A phenylalanine sits on a strand at the very beginning of the target, a putative 2-iminobutanoate/2-iminopropanoate deaminase. Its ring offers a broad nonpolar surface, and the backbone on either side can pair with another strand. The binder is an 82-residue minibinder. All structures and outcomes here are computed predictions, and none has been checked by experiment.

Target sequence: MVFLSGCIPLVPETMKVIEGGIEEQTRQAFRNFQAVLKASGCTTNDVVKTTVFLQSLGDFGKVNEIYAEIFGEHKPARSCVEVAKLPLGVLFEIEGIAVRK

Starting design: SEIIFIRLISPNVAYLAEVEPNEDGTLDTDIYRVDLNTGERTFVKSFIEDFGAGEELSESDIRELMRYFDKLFIEIYKEENQ

Co-folded model of the target and the binder:
């Protein structure tokens, strides 16, 4: 089993939070998540569980659109939690569990 | 059945721990640095950790291990970039 630690919307080239709101941040965090999946020998189809942390559940609709785009027909088990604060004041964080084939 | 912990630590680098639980409750651990541009793994170190876990890792054990490895990866990164 592969345990992916939380990915936040850091831009790899600058080590800073991506400019923009929830849509930009969610897409950047997913790019980071997919990079660490690849580094562990996995794809999004290997993910069996995600935990999504949101600064505001008001953002869930937009986050869910992007989430569904990334996972497609694959539907990992998901928890979604609103939190008081995320690192660096980001709006979105994702962690996951994957199983290599 | 391998157990892997992985974390993005810097723009192009992730650290990965391959963990194998033993029957005596110890964990055989191999640490690798992963270049995210090439996918190449470089061996960093191996050790045996006495974590006090039983034969199976509970959900709380996994959470504790994630926090432990997150901290350890940061320390290794700092050492390698001194």
């Amino acid at each position: 089993m592969v345990f992916l630690s939380g990915c936040i919307p850091l831009v790899p080239e600058t080590m800073k939070v991506i400019e923009g709101g929830i849509e930009e941040q969610t897409r950047q965090a997913f790019r980071n998540f997919q990079a660490v999946l690849k580094a562990s020998g996995c794809t999004t189809n290997d993910v069996v569980k995600t935990t999504v942390f949101l600064q505001s559940l008001g953002d869930f609709g937009k986050v869910n659109e992007i989430y569904a785009e990334i996972f497609g027909e694959h539907k990992p088990a998901r928890s979604c939690v609103e939190v008081a604060k995320l690192p660096l004041g980001v709006l979105f964080e994702i962690e996951g569990i994957a199983v290599r084939k | 059945s391998e157990i892997i912990f992985i974390r993005l630590i810097s723009p192009n680098v992730a650290y990965l721990a391959e963990v194998e639980p033993n029957e005596d409750g110890t964990l055989d651990t191999d640490i690798y640095r992963v270049d995210l541009n090439t996918g190449e793994r470089t061996f960093v170190k191996s050790f045996i950790e006495d974590f006090g876990a039983g034969e199976e890792l509970s959900e709380s054990d996994i959470r504790e291990l994630m926090r432990y490895f997150d901290k350890l990866f940061i320390e290794i990164y700092k050492e390698e970039n001194q």

That phenylalanine is target F3, surrounded by binder I3, F5 and I62. The binder's first strand lies alongside the target's, with backbone hydrogen bonds from binder E2, I4 and I6 to target M1, F3 and S5. Binder I6 and L8 reach a target helix, and binder P11 rests on a target loop at P12 and M15. Mutations always refer to the binder, and each variant is made from the running best, initially the starting design.

S1Q+I4E+E56V comes out level in the prediction. On the first strand, binder E4 keeps the isoleucine's backbone bonds and its contact with target V2, and adds a salt bridge to target R100. In the binder's loops, Q1 only grazes target M1 and position 56 stays out of contact. The new charge pair brings no evident net gain, and the starting design stays.

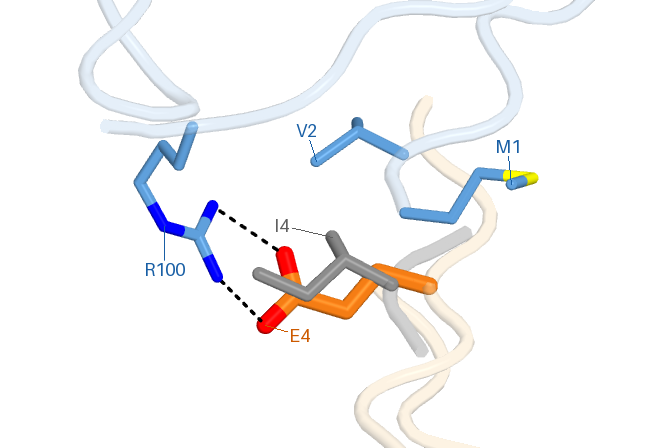
I4E beside target M1, V2 and R100, with the old side chain in gray, the new one in orange and target residues in blue. Each close-up shows one of several predicted models, with close polar atoms joined by dashes; only those that persist from model to model count as bonds in the text.

I6F+L8E+P11L is predicted to bind more weakly and is dropped. Binder I6 normally nestles among target L4, V36, A39 and S40, while binder L8 meets target N32 and binder P11 the target loop. The variant cannot be placed reliably, so its contacts are unknown. Crowding by the phenylalanine or a poorly accommodated glutamate are possible causes, but neither is isolated.

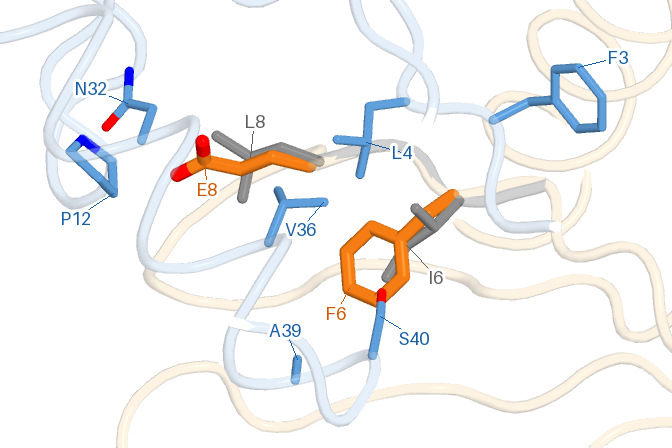
I6F and L8E, with target F3, L4, N32, V36 and nearby residues.

I6S+L8K+M66Q comes out behind in the prediction, again without a dependable binding arrangement. It replaces the same two strand residues, along with binder M66, a helix residue touching target S5. All three side chains become polar or charged, so a loss of nonpolar packing is a reasonable inference. The running best is unchanged.

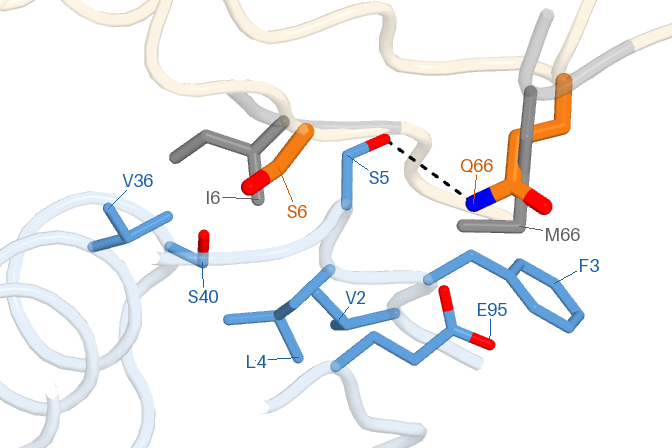
I6S and M66Q, with target F3, L4, S5, V36 and E95 among the residues shown.

I3V is predicted to be harmless. The shorter strand residue still lies against target F3, suggesting that isoleucine's extra carbon is dispensable. Binder L8 picks up target V36, and binder P11 picks up target L10 and V11, but there is no overall advantage and the mutation is not kept.

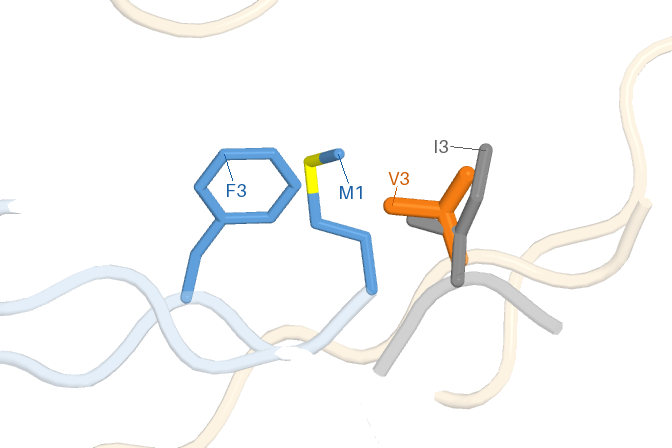
I3V next to target M1 and F3.

With F5L, predicted binding is about the same. Leucine takes over the phenylalanine's contact with target F3, so this strand position appears to accept an aliphatic side chain as readily as an aromatic one. The running best retains F5.

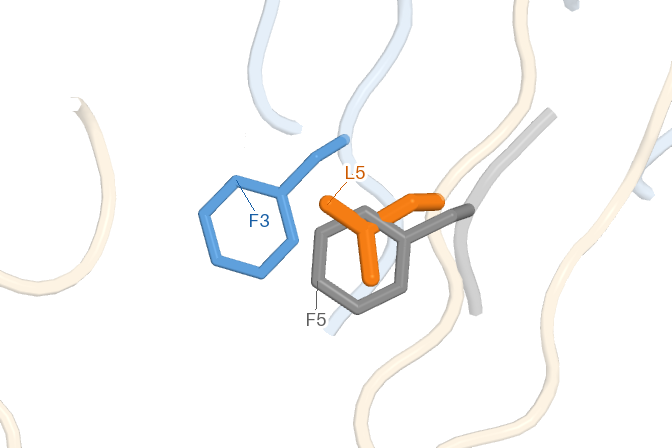
F5L beside target F3.

I4Y+P11F+M66K leaves the prediction essentially unchanged. Binder Y4 preserves the strand pairing and adds packing and a hydrogen bond with target R100. Binder F11 touches target E13 in place of P12 and M15, and binder K66 forms a salt bridge with target E95 as binder R63 loses its own. Gains and losses may cancel, and nothing is carried forward.

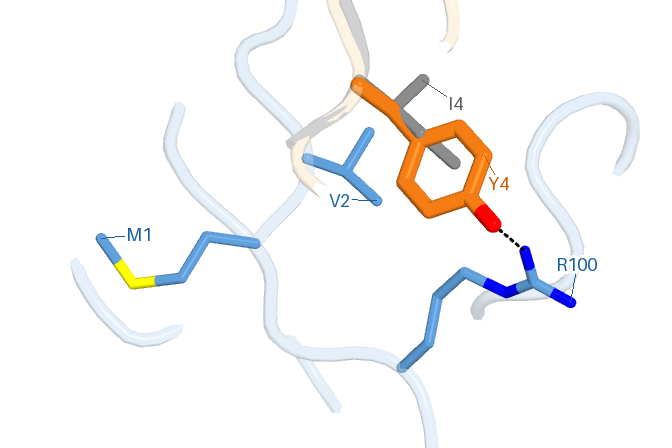
I4Y with target M1, V2 and R100.

I6V+R7H+V34M is predicted to be neutral and is set aside. Binder V6 holds the backbone bonds, but its packing shrinks to target V36. Binder H7 hydrogen-bonds to target S5 as the arginine does, while M34, on the binder's third strand, settles against target A39. The methionine may make up for some of the surface that the smaller valine leaves uncovered.

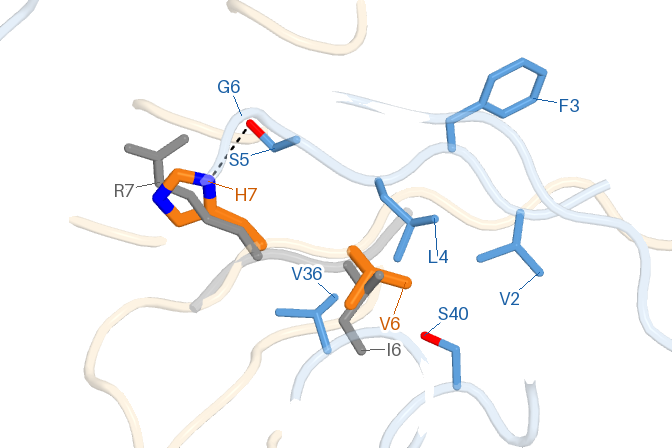
I6V and R7H along target V2 to G6, with target V36 and S40.

L8Y is predicted to bind much more tightly and becomes the running best. Where leucine touches only target N32, tyrosine lies against target G6, C7, N32 and V36 and hydrogen-bonds to N32. Its backbone also bonds to that of target S5, extending the strand pairing. Elsewhere, binder P11 gains target L10 and V11, and binder L36 gains target V36, while binder I6 loses target A39 and binder R63 its salt bridge. This single mutation owns the improvement, probably because a ring with a polar tip suits the partly polar space between the target's strand and helix.

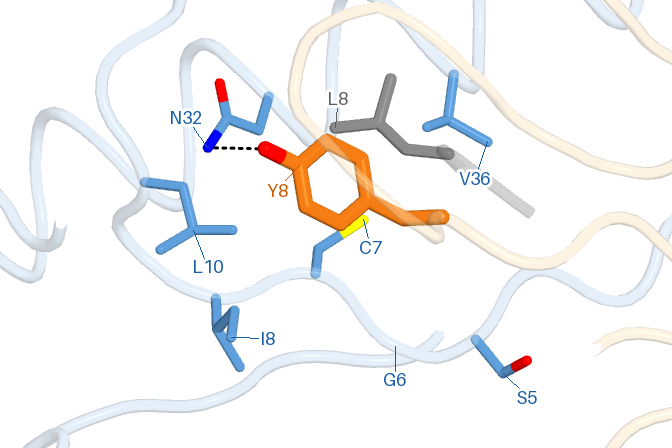
L8Y among target S5, G6, C7, L10, N32 and V36.

I4A+R7K+N12Y comes out behind the new running best in the prediction. Binder A4 retains the backbone bonds and the contact with target V2, and binder K7 sits more firmly on target S5. In the binder's loop, Y12 covers target P12 and M15 and bonds to the P12 backbone, whereas asparagine only brushes M15. However, binder Y8 loses its backbone bond to target S5 and its contact with G6. The contacts do not single out a cause, and the variant is discarded.

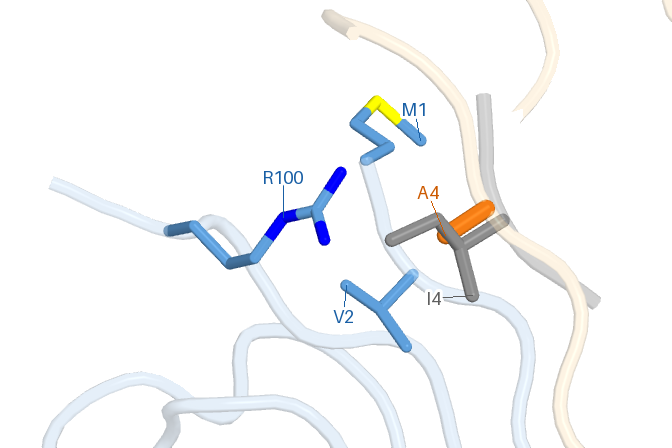
I4A near target M1, V2 and R100.

R7K+P11G+N12Y comes out ahead in the prediction, and all three mutations are carried forward. Binder K7 again rests on target S5. Glycine gives up most of the proline's contact with the target loop, while binder Y12 lies against target P12 and E13 and hydrogen-bonds to E13. Binder Y8 gains target L10 but loses G6, C7 and the backbone bond to S5, so that bond is evidently not essential. Compared with the previous variant, this one keeps binder I4 and adds P11G. A more flexible loop may seat the tyrosine better, though the two differences cannot be separated.

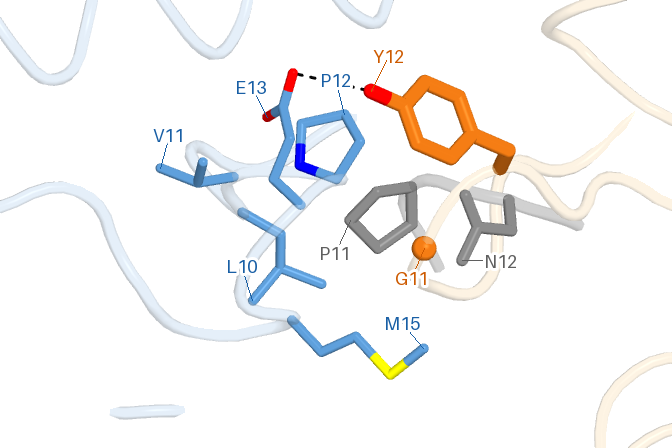
P11G and N12Y by target L10, V11, P12, E13 and M15.

I3Y+I4A+E49L is predicted to be helpful and becomes the running best. Binder Y3 presents a ring to target F3, binder A4 maintains the pairing and touches target V2, and binder position 49 makes no lasting contact before or after. Target R100 changes partners, losing its salt bridge with binder E2 but gaining one with binder E18 and a hydrogen bond to the backbone of binder S1. Aromatic packing or this rearrangement could explain the gain. Notice that I4A appears in both a losing and a winning variant, so it cannot be judged apart from its companions.

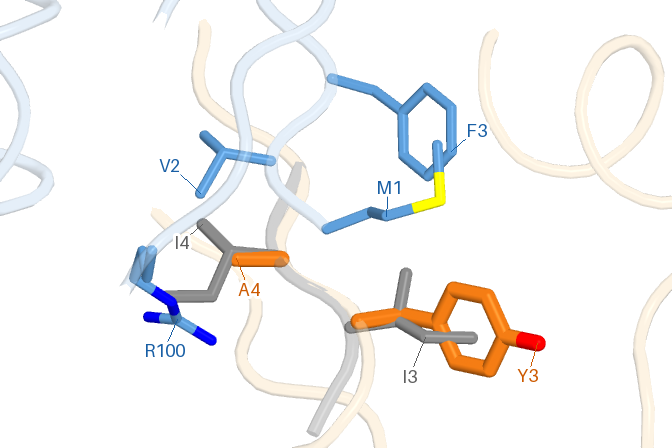
I3Y and I4A with target M1, V2, F3 and R100.

Y8H makes little difference to predicted binding. Histidine keeps the contact with target N32 and gives up the one with target L10. A smaller polar ring seems sufficient in this setting, although the running best keeps its tyrosine.

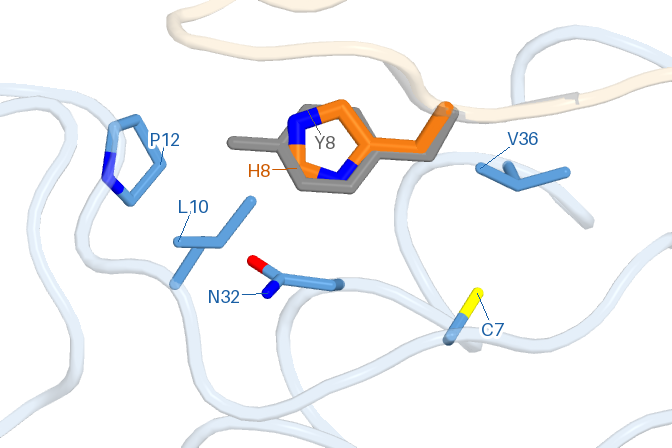
Y8H among target C7, L10, P12, N32 and V36.

E2Y+K7Y+Y12L is predicted to bind far more weakly and is rejected. Binder Y2 keeps the backbone bond to target M1, and binder Y7 still touches target S5. Binder L12 reaches target P12 but loses E13, to which its side chain cannot hydrogen-bond. The bonds from binder S1 to target R100 and from binder D70 to target S5 also disappear. These polar losses plausibly contribute, but no one mutation can be blamed.

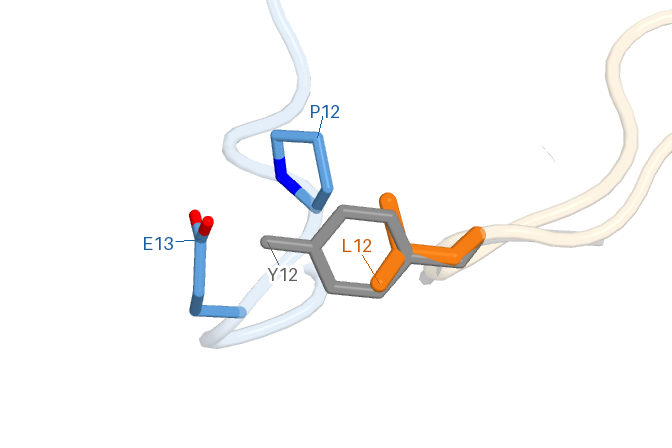
Y12L beside target P12 and E13.

For E18Q+L36M+D70H, the predicted effect is strongly harmful. Uncharged Q18, on the binder's second strand, loses the salt bridge to target R100, and H70, on its helix, loses the hydrogen bond to target S5. Binder S1 also lets go of target R100, and binder M66 of target F3. Since binder M36 covers target A35 and V36 just as leucine does, the other two mutations are the likelier causes. The running best stands.

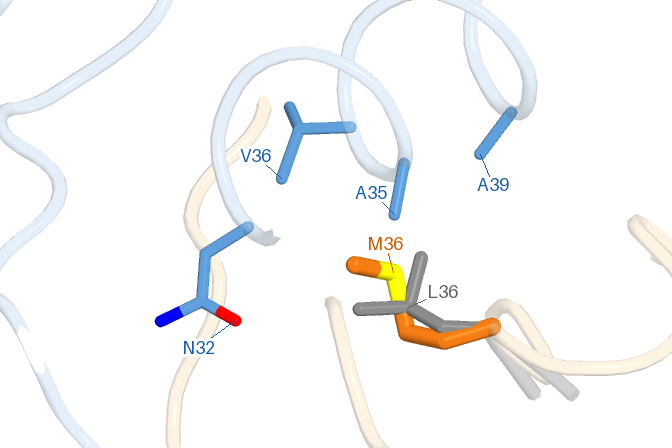
L36M against target N32, A35, V36 and A39.

R41I is predicted to be harmless, without being an improvement, and is not adopted. The arginine, on the binder's fourth strand, hydrogen-bonds to the backbone of target A39 but sits near the positive charge of target R100. Isoleucine removes both the bond and the likely repulsion, which may offset each other.

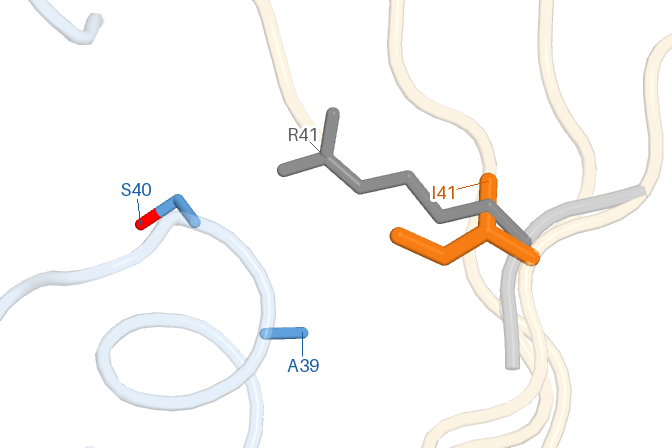
R41I near target A39 and S40.

F5E+G11F+R41Q comes out far behind in the prediction, with the binder docked differently. Binder E5 loses the phenylalanine's hold on target F3, and binder F11 meets a different patch, target G6, I8, P87 and E93. Binder Q41 still bonds to the backbone of target A39. A charge beside the target's nonpolar ring is a plausible cause, as is bulk in place of the loop glycine, although an earlier variant tolerates F11. None of these mutations is kept.

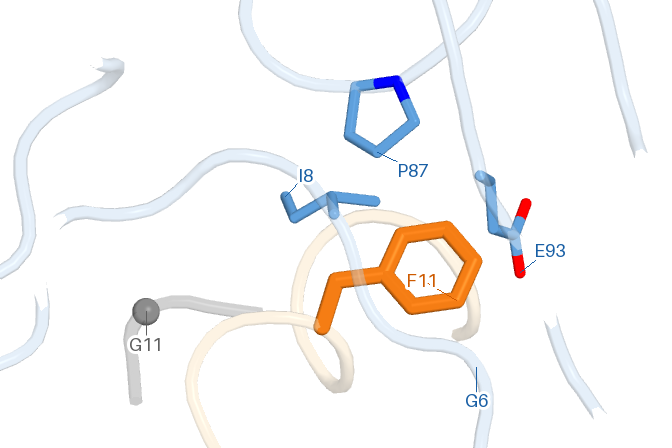
G11F with target G6, I8, P87 and E93, the old binder overlaid on the new pose.

The overall best design carries I3Y+I4A+R7K+L8Y+P11G+N12Y+E49L. It is predicted to bind much more tightly than the starting design, and its interface is modelled with confidence.

Final sequence: SEYAFIKYISGYVAYLAEVEPNEDGTLDTDIYRVDLNTGERTFVKSFILDFGAGEELSESDIRELMRYFDKLFIEIYKEENQ

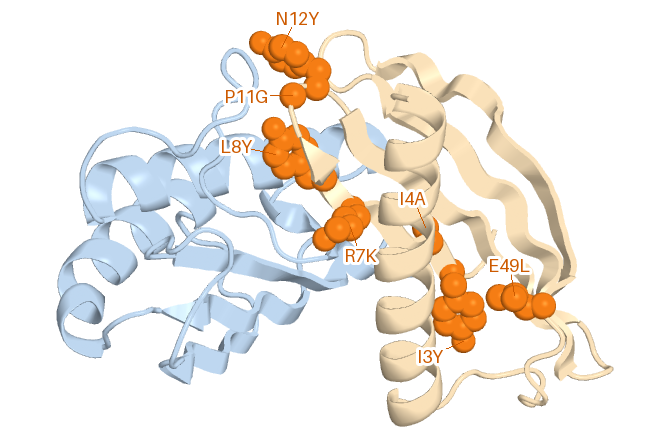
The whole final complex, with the target in pale blue, the binder in pale orange and side chains that differ from the start as orange spheres.

For this target, the predictions favor a binder that pairs its backbone with target M1, F3 and S5 through positions 2, 4 and 6. Binder position 4 maintains that pairing with very different side chains, while position 6 appears suited to a branched nonpolar one facing target V36. Around target F3, they favor hydrophobic or aromatic residues at binder positions 3 and 5, supported by binder I62 and M66. The clearest preference is at binder position 8, for a polar ring against target N32: tyrosine brings a large predicted gain, and histidine later substitutes at little cost.

Less certainly, because the mutations come in groups, the predictions favor binder G11 and Y12 beside target P12 and E13, an acidic residue at binder position 18 for target R100, and binder D70 for target S5. They disfavor combinations that remove these polar partners, put charges at binder positions 5 or 8, or place a bulky ring or a small polar side chain at binder position 6.